How do you grip a protein surface that mixes oily side chains with charges of both signs? The site considered here, on a type II toxin-antitoxin system RelE/ParE family toxin from Paratractidigestivibacter sp., is mostly helical, with tryptophan, leucine and alanine set among glutamates, arginines and lysines. A binder has to cover the first group while accommodating the second.

The target sequence: MACKVFESLEARRDLWGTLEYLESVDETGKVVRDLAAGYKAFKQNVEKFPEMYPYSTEPRLCACGCRRARAGKYIVLYKYESGEVKVAHLFHQAQDYAKLV

The starting design, a 77-residue minibinder: PSKKELREMLKEKIKENQKEAEEYQKMIDEAYKELKKAGGKEKKELEAYIQRVRIKSAKAGDNKLNDLEALGDLLQQ

Every structure and binding effect described here is computed, not measured.

At the start, the binder works mainly through its second helix. Its K64, L65 and L68 cover the area around target W16 and L19, while D62, E69 and D73 pair with the target's positive charges. Each variant is compared with the incumbent, the best design so far.

The opening variant combines Q18→E and E69→G. The predicted call: reduced binding. In the starting design, Q18 on the first helix grazes target E20, while E69 bridges to target R33 and K40 and rests on A37. The variant has no reliable pose, so explanations are tentative: glutamate could repel E20, and glycine both removes a contacting side chain and tends to loosen a helix.

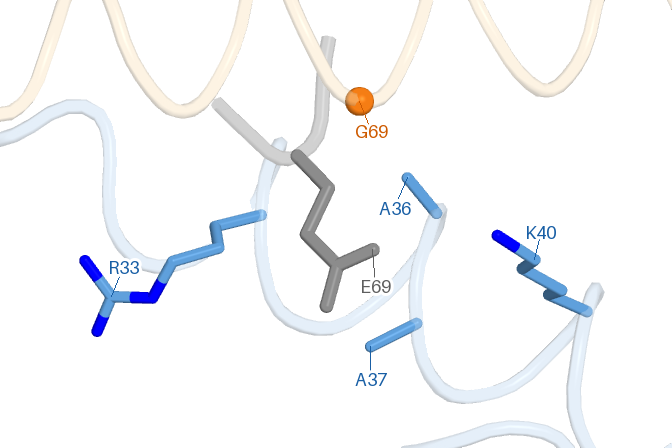
E69→G near target R33, A36, A37 and K40, with the old side chain in gray, the new in orange and target residues in blue. Throughout, dashed lines are the polar contacts of just the one model drawn; some don't hold up in repeat predictions, and the text doesn't count them.

Under D73→F and L75→D, the interface is expected to weaken. Both lie near the end of the second helix, where D73 pairs with target R33 and L75 lies against target G29. Again the binder cannot be placed with confidence. Trading a charge partner for a ring, and a packing residue for a charge, may suit neither spot.

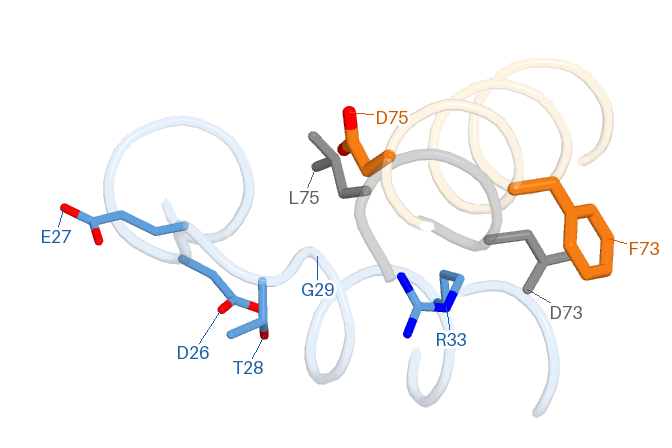
L75→D and D73→F beside target D26, E27, T28, G29 and R33.

With R54→F and D62→E, binding would probably be compromised. On the second helix, R54 packs against target F6 and D62 forms a salt bridge with target K43. An aromatic neighbor for F6 and a longer acid for K43 both sound reasonable, but no trustworthy pose emerges to show which is at fault.

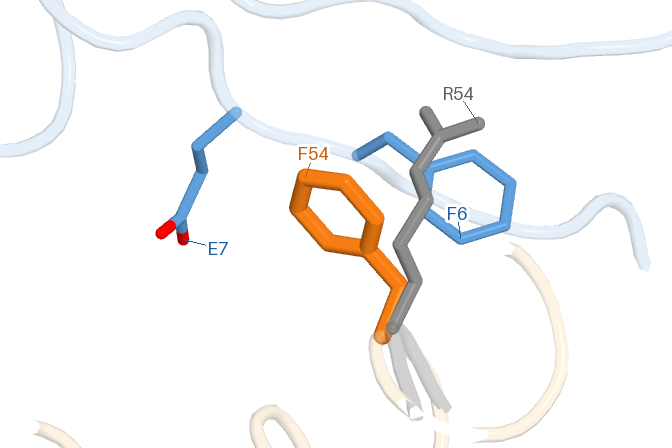
R54→F near target F6 and E7, with the variant laid onto the earlier design's pose.

Next come I55→E and K56→A, and the prediction is much stronger binding. I55 only brushed target K4, whereas E55 packs against target F6; position 56 has no steady contact either way. Glutamate's methylenes can lie on a ring, and its charge may suit the nearby lysine, while alanine favors a helix. The binder's first helix also engages, with R7 and L10 reaching target E23 and I14 reaching W16, though L75 loosens from target G29. Neither change can claim sole credit, and both pass into the new incumbent.

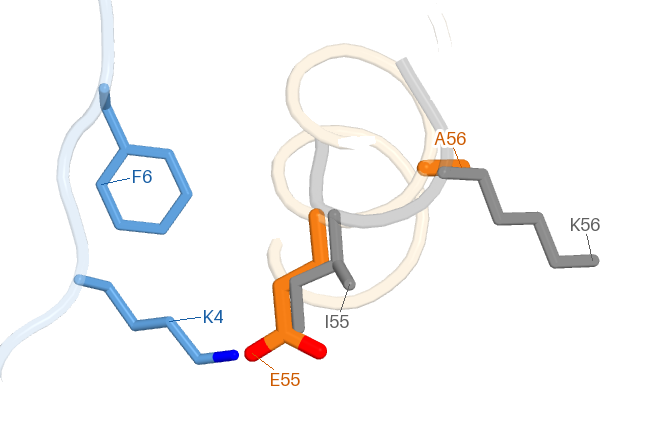
I55→E and K56→A with target K4 and F6.

Under Q25→E and L75→F, the modelled interface becomes far weaker. Q25 rests on target L9, and L75 now only skims the target loop from E27 to G29. No dependable pose results. A charge beside leucine or a bulky ring against the loop could be unwelcome, but these light contacts hardly explain so large a loss.

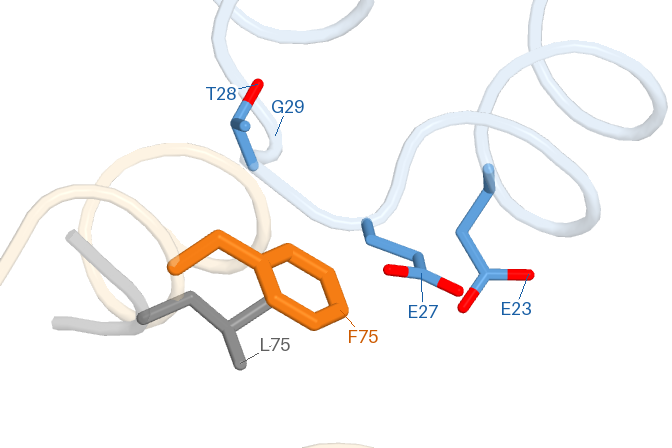
L75→F alongside target E23, E27, T28 and G29.

If R7→M and I14→W were made, predicted binding would suffer badly. R7 hydrogen-bonds to the backbone of target E23 and pairs with its charge; methionine merely packs there. I14 nestles among target W16, L19, E20 and E23, while tryptophan shifts toward target L15 and leaves the glutamates. Binder Q18 also loses its hydrogen bond to E20. Lost polar anchoring and excess bulk may both contribute.

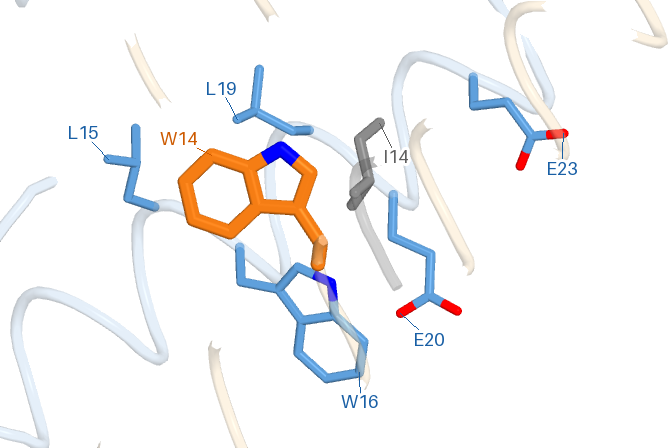
I14→W among target L15, W16, L19, E20 and E23.

For R7→K with D73→E, the predicted call is essentially no difference. K7 keeps arginine's interactions with target E23 and adds a hydrogen bond to the backbone of target D26. E73 still pairs with target R33. These positions seem to tolerate a new shape when the charge is preserved. The incumbent stays.

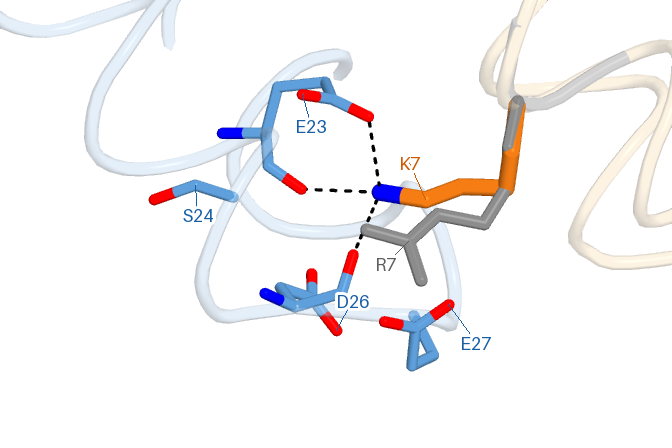
R7→K beside target E23, S24, D26 and E27.

Under L10→I and L68→F, the interface should become much weaker, according to the prediction. L10 packs on target E23, a contact isoleucine fails to hold. L68 sits against target W16, L19 and V32; phenylalanine leaves V32 for E20 and E23, and binder I14 loses its grip on W16, L19 and E20. The ring plausibly crowds out its own neighbor.

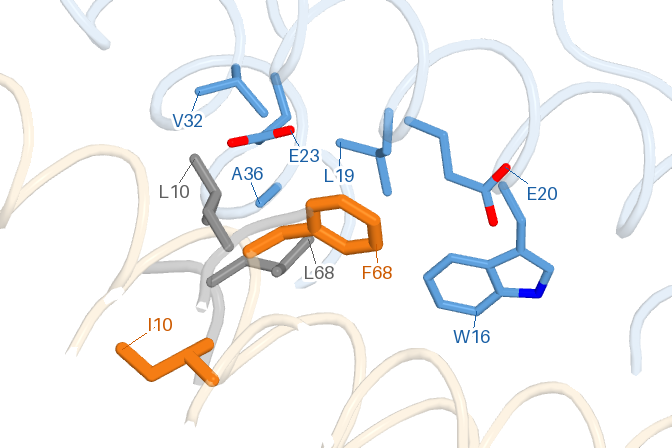
L68→F and L10→I with target W16, L19, E20, E23, V32 and A36.

Making K15→R and L65→F would probably damage binding severely. Position 15 has no lasting target contact with either side chain. L65 packs on target W16, A36 and Y39, and phenylalanine keeps these while reaching target L15. However, binder I14 slips off W16, binder L68 leaves V32, and binder D62 ends up near the like-charged target E47. Extra bulk may disturb the surrounding fit.

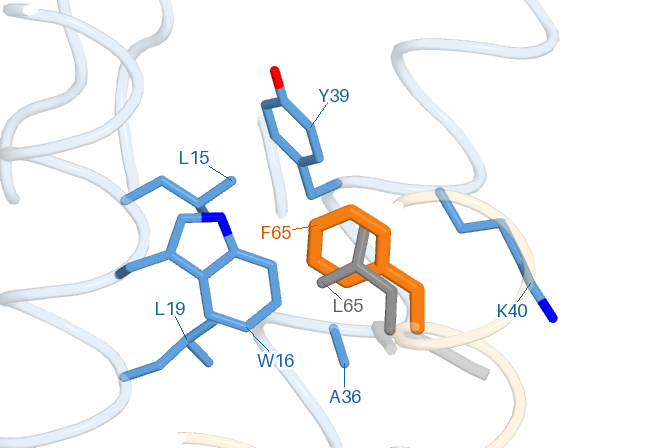
L65→F among target L15, W16, L19, A36, Y39 and K40.

I14→W returns, now with G61→Q, and the forecast is a steep drop in binding. Here tryptophan keeps isoleucine's partners. Q61, on the second helix, packs on target R12 and W16, which glycine scarcely reached, and hydrogen-bonds to target E7 and W16. Yet the first helix loses the links from Q18 to target E20 and from E22 to target R13. Larger residues may be wedging it away, although tryptophan is never tested alone.

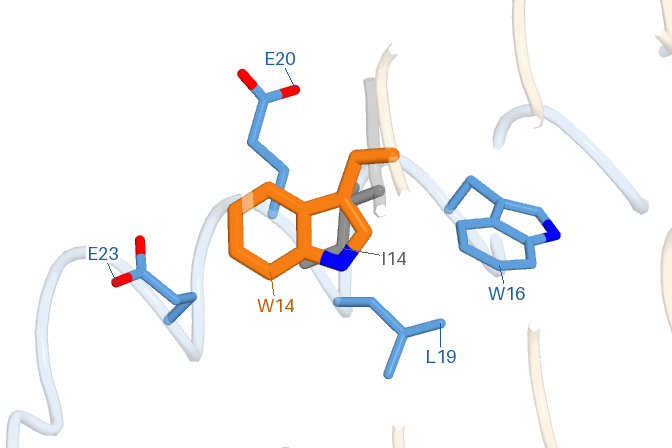
I14→W against target W16, L19, E20 and E23.

Under G72→L and Q76→L, the computed interface is neither stronger nor weaker. L72 packs on target G29, V32 and R33, where glycine hardly made contact, and L76 extends glutamine's hold on target K30 to T28, G29 and R33. Meanwhile, binder L65, L68 and E69 lose touch with target Y39, V32 and A37, respectively. Gains at the helix end may simply offset losses further in, and neither leucine is kept.

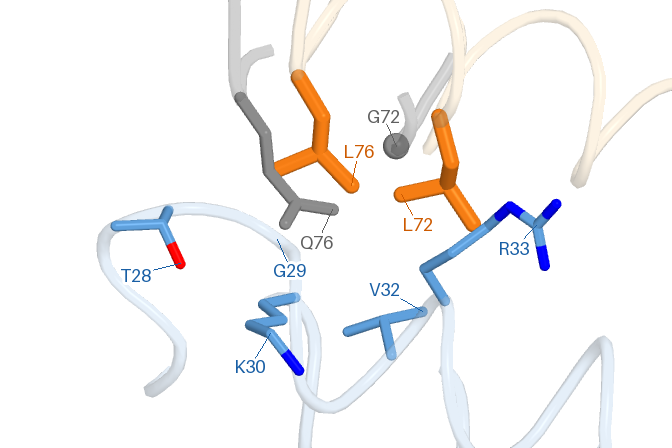
Q76→L and G72→L with target T28, G29, K30, V32 and R33.

If Q25→A and E69→D were made, binding would likely be greatly impaired. Q25 normally touches target L9, and E69 spans target R33, A37 and K40. The variant is modelled in a different pose, with A25 on target T57 and C62, and D69 at target Y53 and R70. Shortening both side chains may undermine the original fit; preserving the charge at 69 does not rescue this pair.

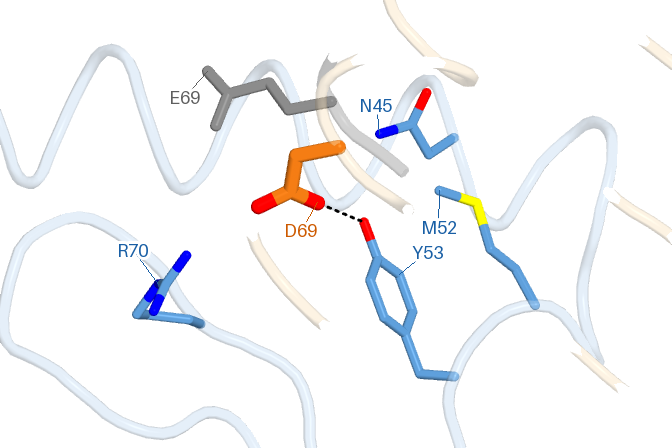
E69→D near target N45, M52, Y53 and R70, with the old binder laid onto the new pose.

Now E55→F joins Q76→Y. The predicted call: sharply reduced binding. F55 still packs on target F6 and also touches K4, but it has no negative charge to offer that lysine. Y76 only grazes target T28 and K30, where glutamine packed against K30. Flexible polar side chains may suit these edges better than rings, though the contacts shift little for such an effect.

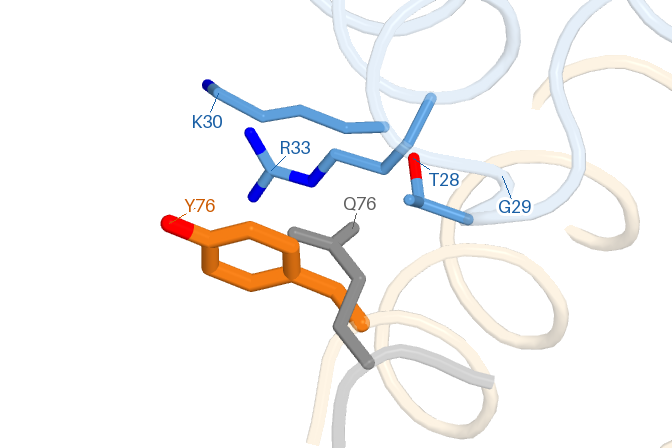
Q76→Y beside target T28, G29, K30 and R33.

Under K15→Y and E22→S, the interface is projected to weaken greatly. Position 15 again makes no steady contact. E22, on the first helix, forms a salt bridge with target R13, which short, neutral serine cannot replace. That loss is the most visible suspect, although binder D62 also approaches target E47 and binder L68 leaves target V32.

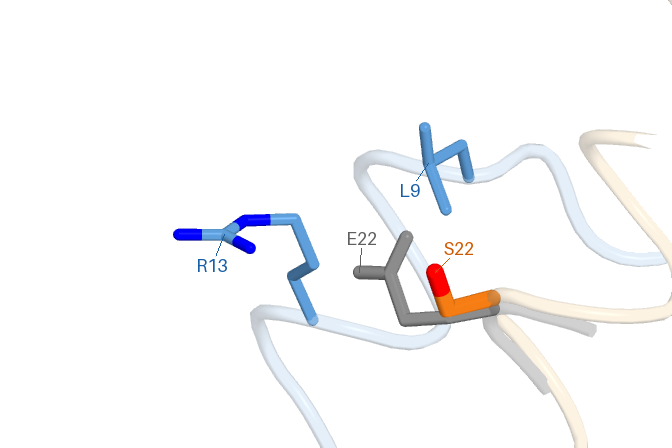
E22→S with target L9 and R13.

With R54→H and L65→F, binding would probably be heavily compromised. Histidine retains contact with target F6 but gives up the salt bridge that R54 makes to target E84 in the incumbent. F65 again reaches target L15, and the pose shifts, separating binder E22 from target R13, E55 from F6 and L68 from V32. Both variants containing F65 lose that V32 contact, which suggests an awkward fit without proving it.

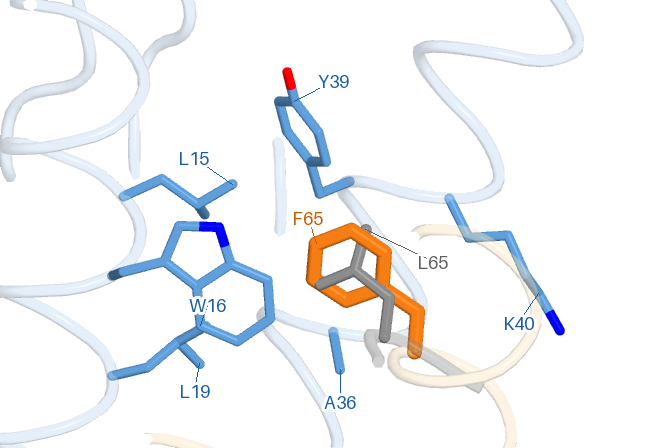
L65→F surrounded by target L15, W16, L19, A36, Y39 and K40.

For A58→E with E69→G, the prediction is far poorer binding. A58 lightly touches target V5, R12 and K43. Glutamate there hydrogen-bonds to the backbone of target E7 but brings like charges together, as does binder D62. G69 gives up glutamate's packing and salt bridges, barely reaching target R33 and A36. Repulsion and an uncovered patch could each be costly.

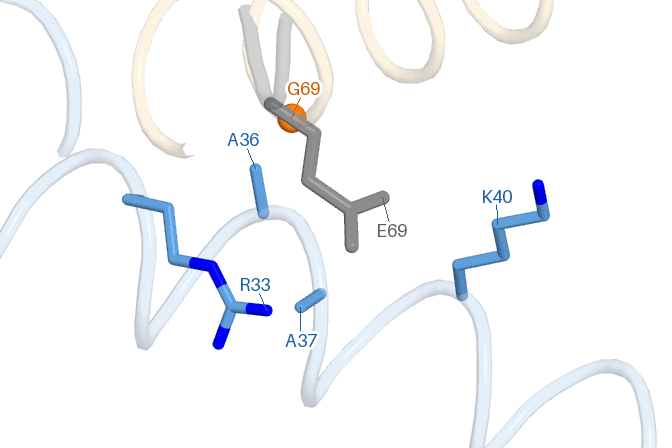
E69→G facing target R33, A36, A37 and K40.

Under N17→Q and E69→L, the modelled interface becomes stronger. Q17, on the first helix, still packs on target W16 but lacks asparagine's hydrogen bond to it. L69 forfeits the salt bridges to target R33 and K40 while still covering R33 and A37. Compared with glycine and aspartate, this suggests that position 69 needs enough carbon to pack more than it needs a charge. Both new residues also favor helices, so the credit stays shared, and both enter the incumbent.

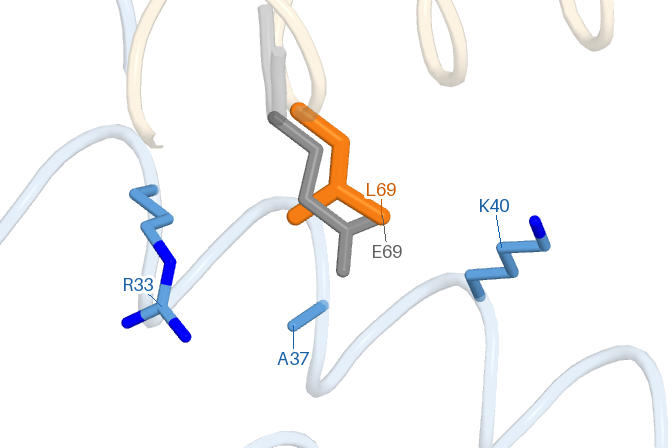
E69→L with target R33, A37 and K40.

If Q25→R and R54→S were made, predicted binding would fall a long way. Q25 rests on target L9, and R54 links target F6 and E84. The variant adopts another pose, with R25 against target Y55, C62 and A63, and S54 at target T57 and P59. Serine presumably cannot do arginine's job, but the other change may also help dislodge the binder.

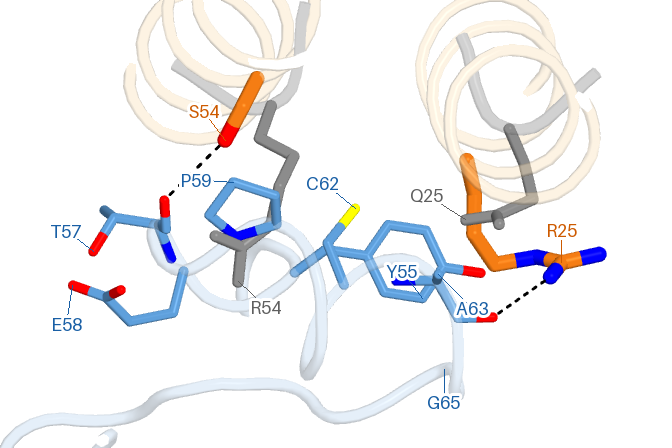
Q25→R and R54→S near target Y55, T57, E58, P59, C62, A63 and G65, with the old binder laid onto the new pose.

The best design overall carries N17→Q, I55→E, K56→A and E69→L. It is predicted to bind far better than the start, with a confidently modelled interface.

Its sequence: PSKKELREMLKEKIKEQQKEAEEYQKMIDEAYKELKKAGGKEKKELEAYIQRVREASAKAGDNKLNDLLALGDLLQQ

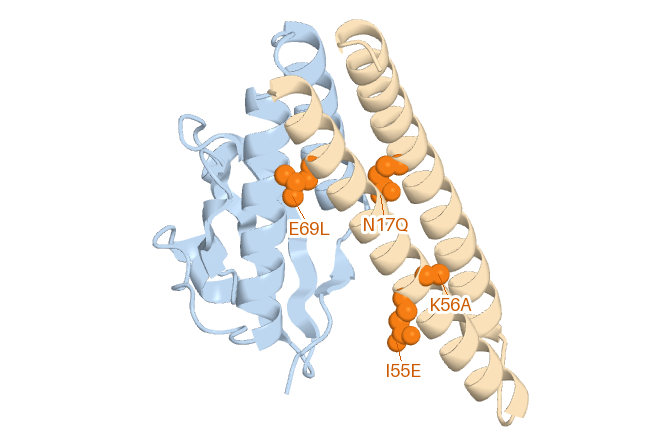
The final complex, with the target pale blue, the binder pale orange and side chains that differ from the start shown as orange spheres.

What the predictions favor for this target is a medium-sized aliphatic core supplied by both helices. Binder I14, L65 and L68 gather around target W16, with L10 packing on target E23 and L69 covering target R33 and A37. Around that core they favor long, complementary polar side chains: arginine or lysine at 7 for target E23, glutamate at 22 for R13, arginine at 54 for F6 and E84, glutamate at 55 for K4 and F6, aspartate at 62 for K43, and either acid at 73 for R33. Neutral glutamine at 25 is worth keeping against target L9.

Because the changes come in pairs, the warnings are inferences too. The predictions argue against aromatic rings at binder positions 14, 65 and 68, glycine or aspartate at 69, and an acid at 58 beside target E7. They favor a new contact only when it leaves the surrounding ones largely in place.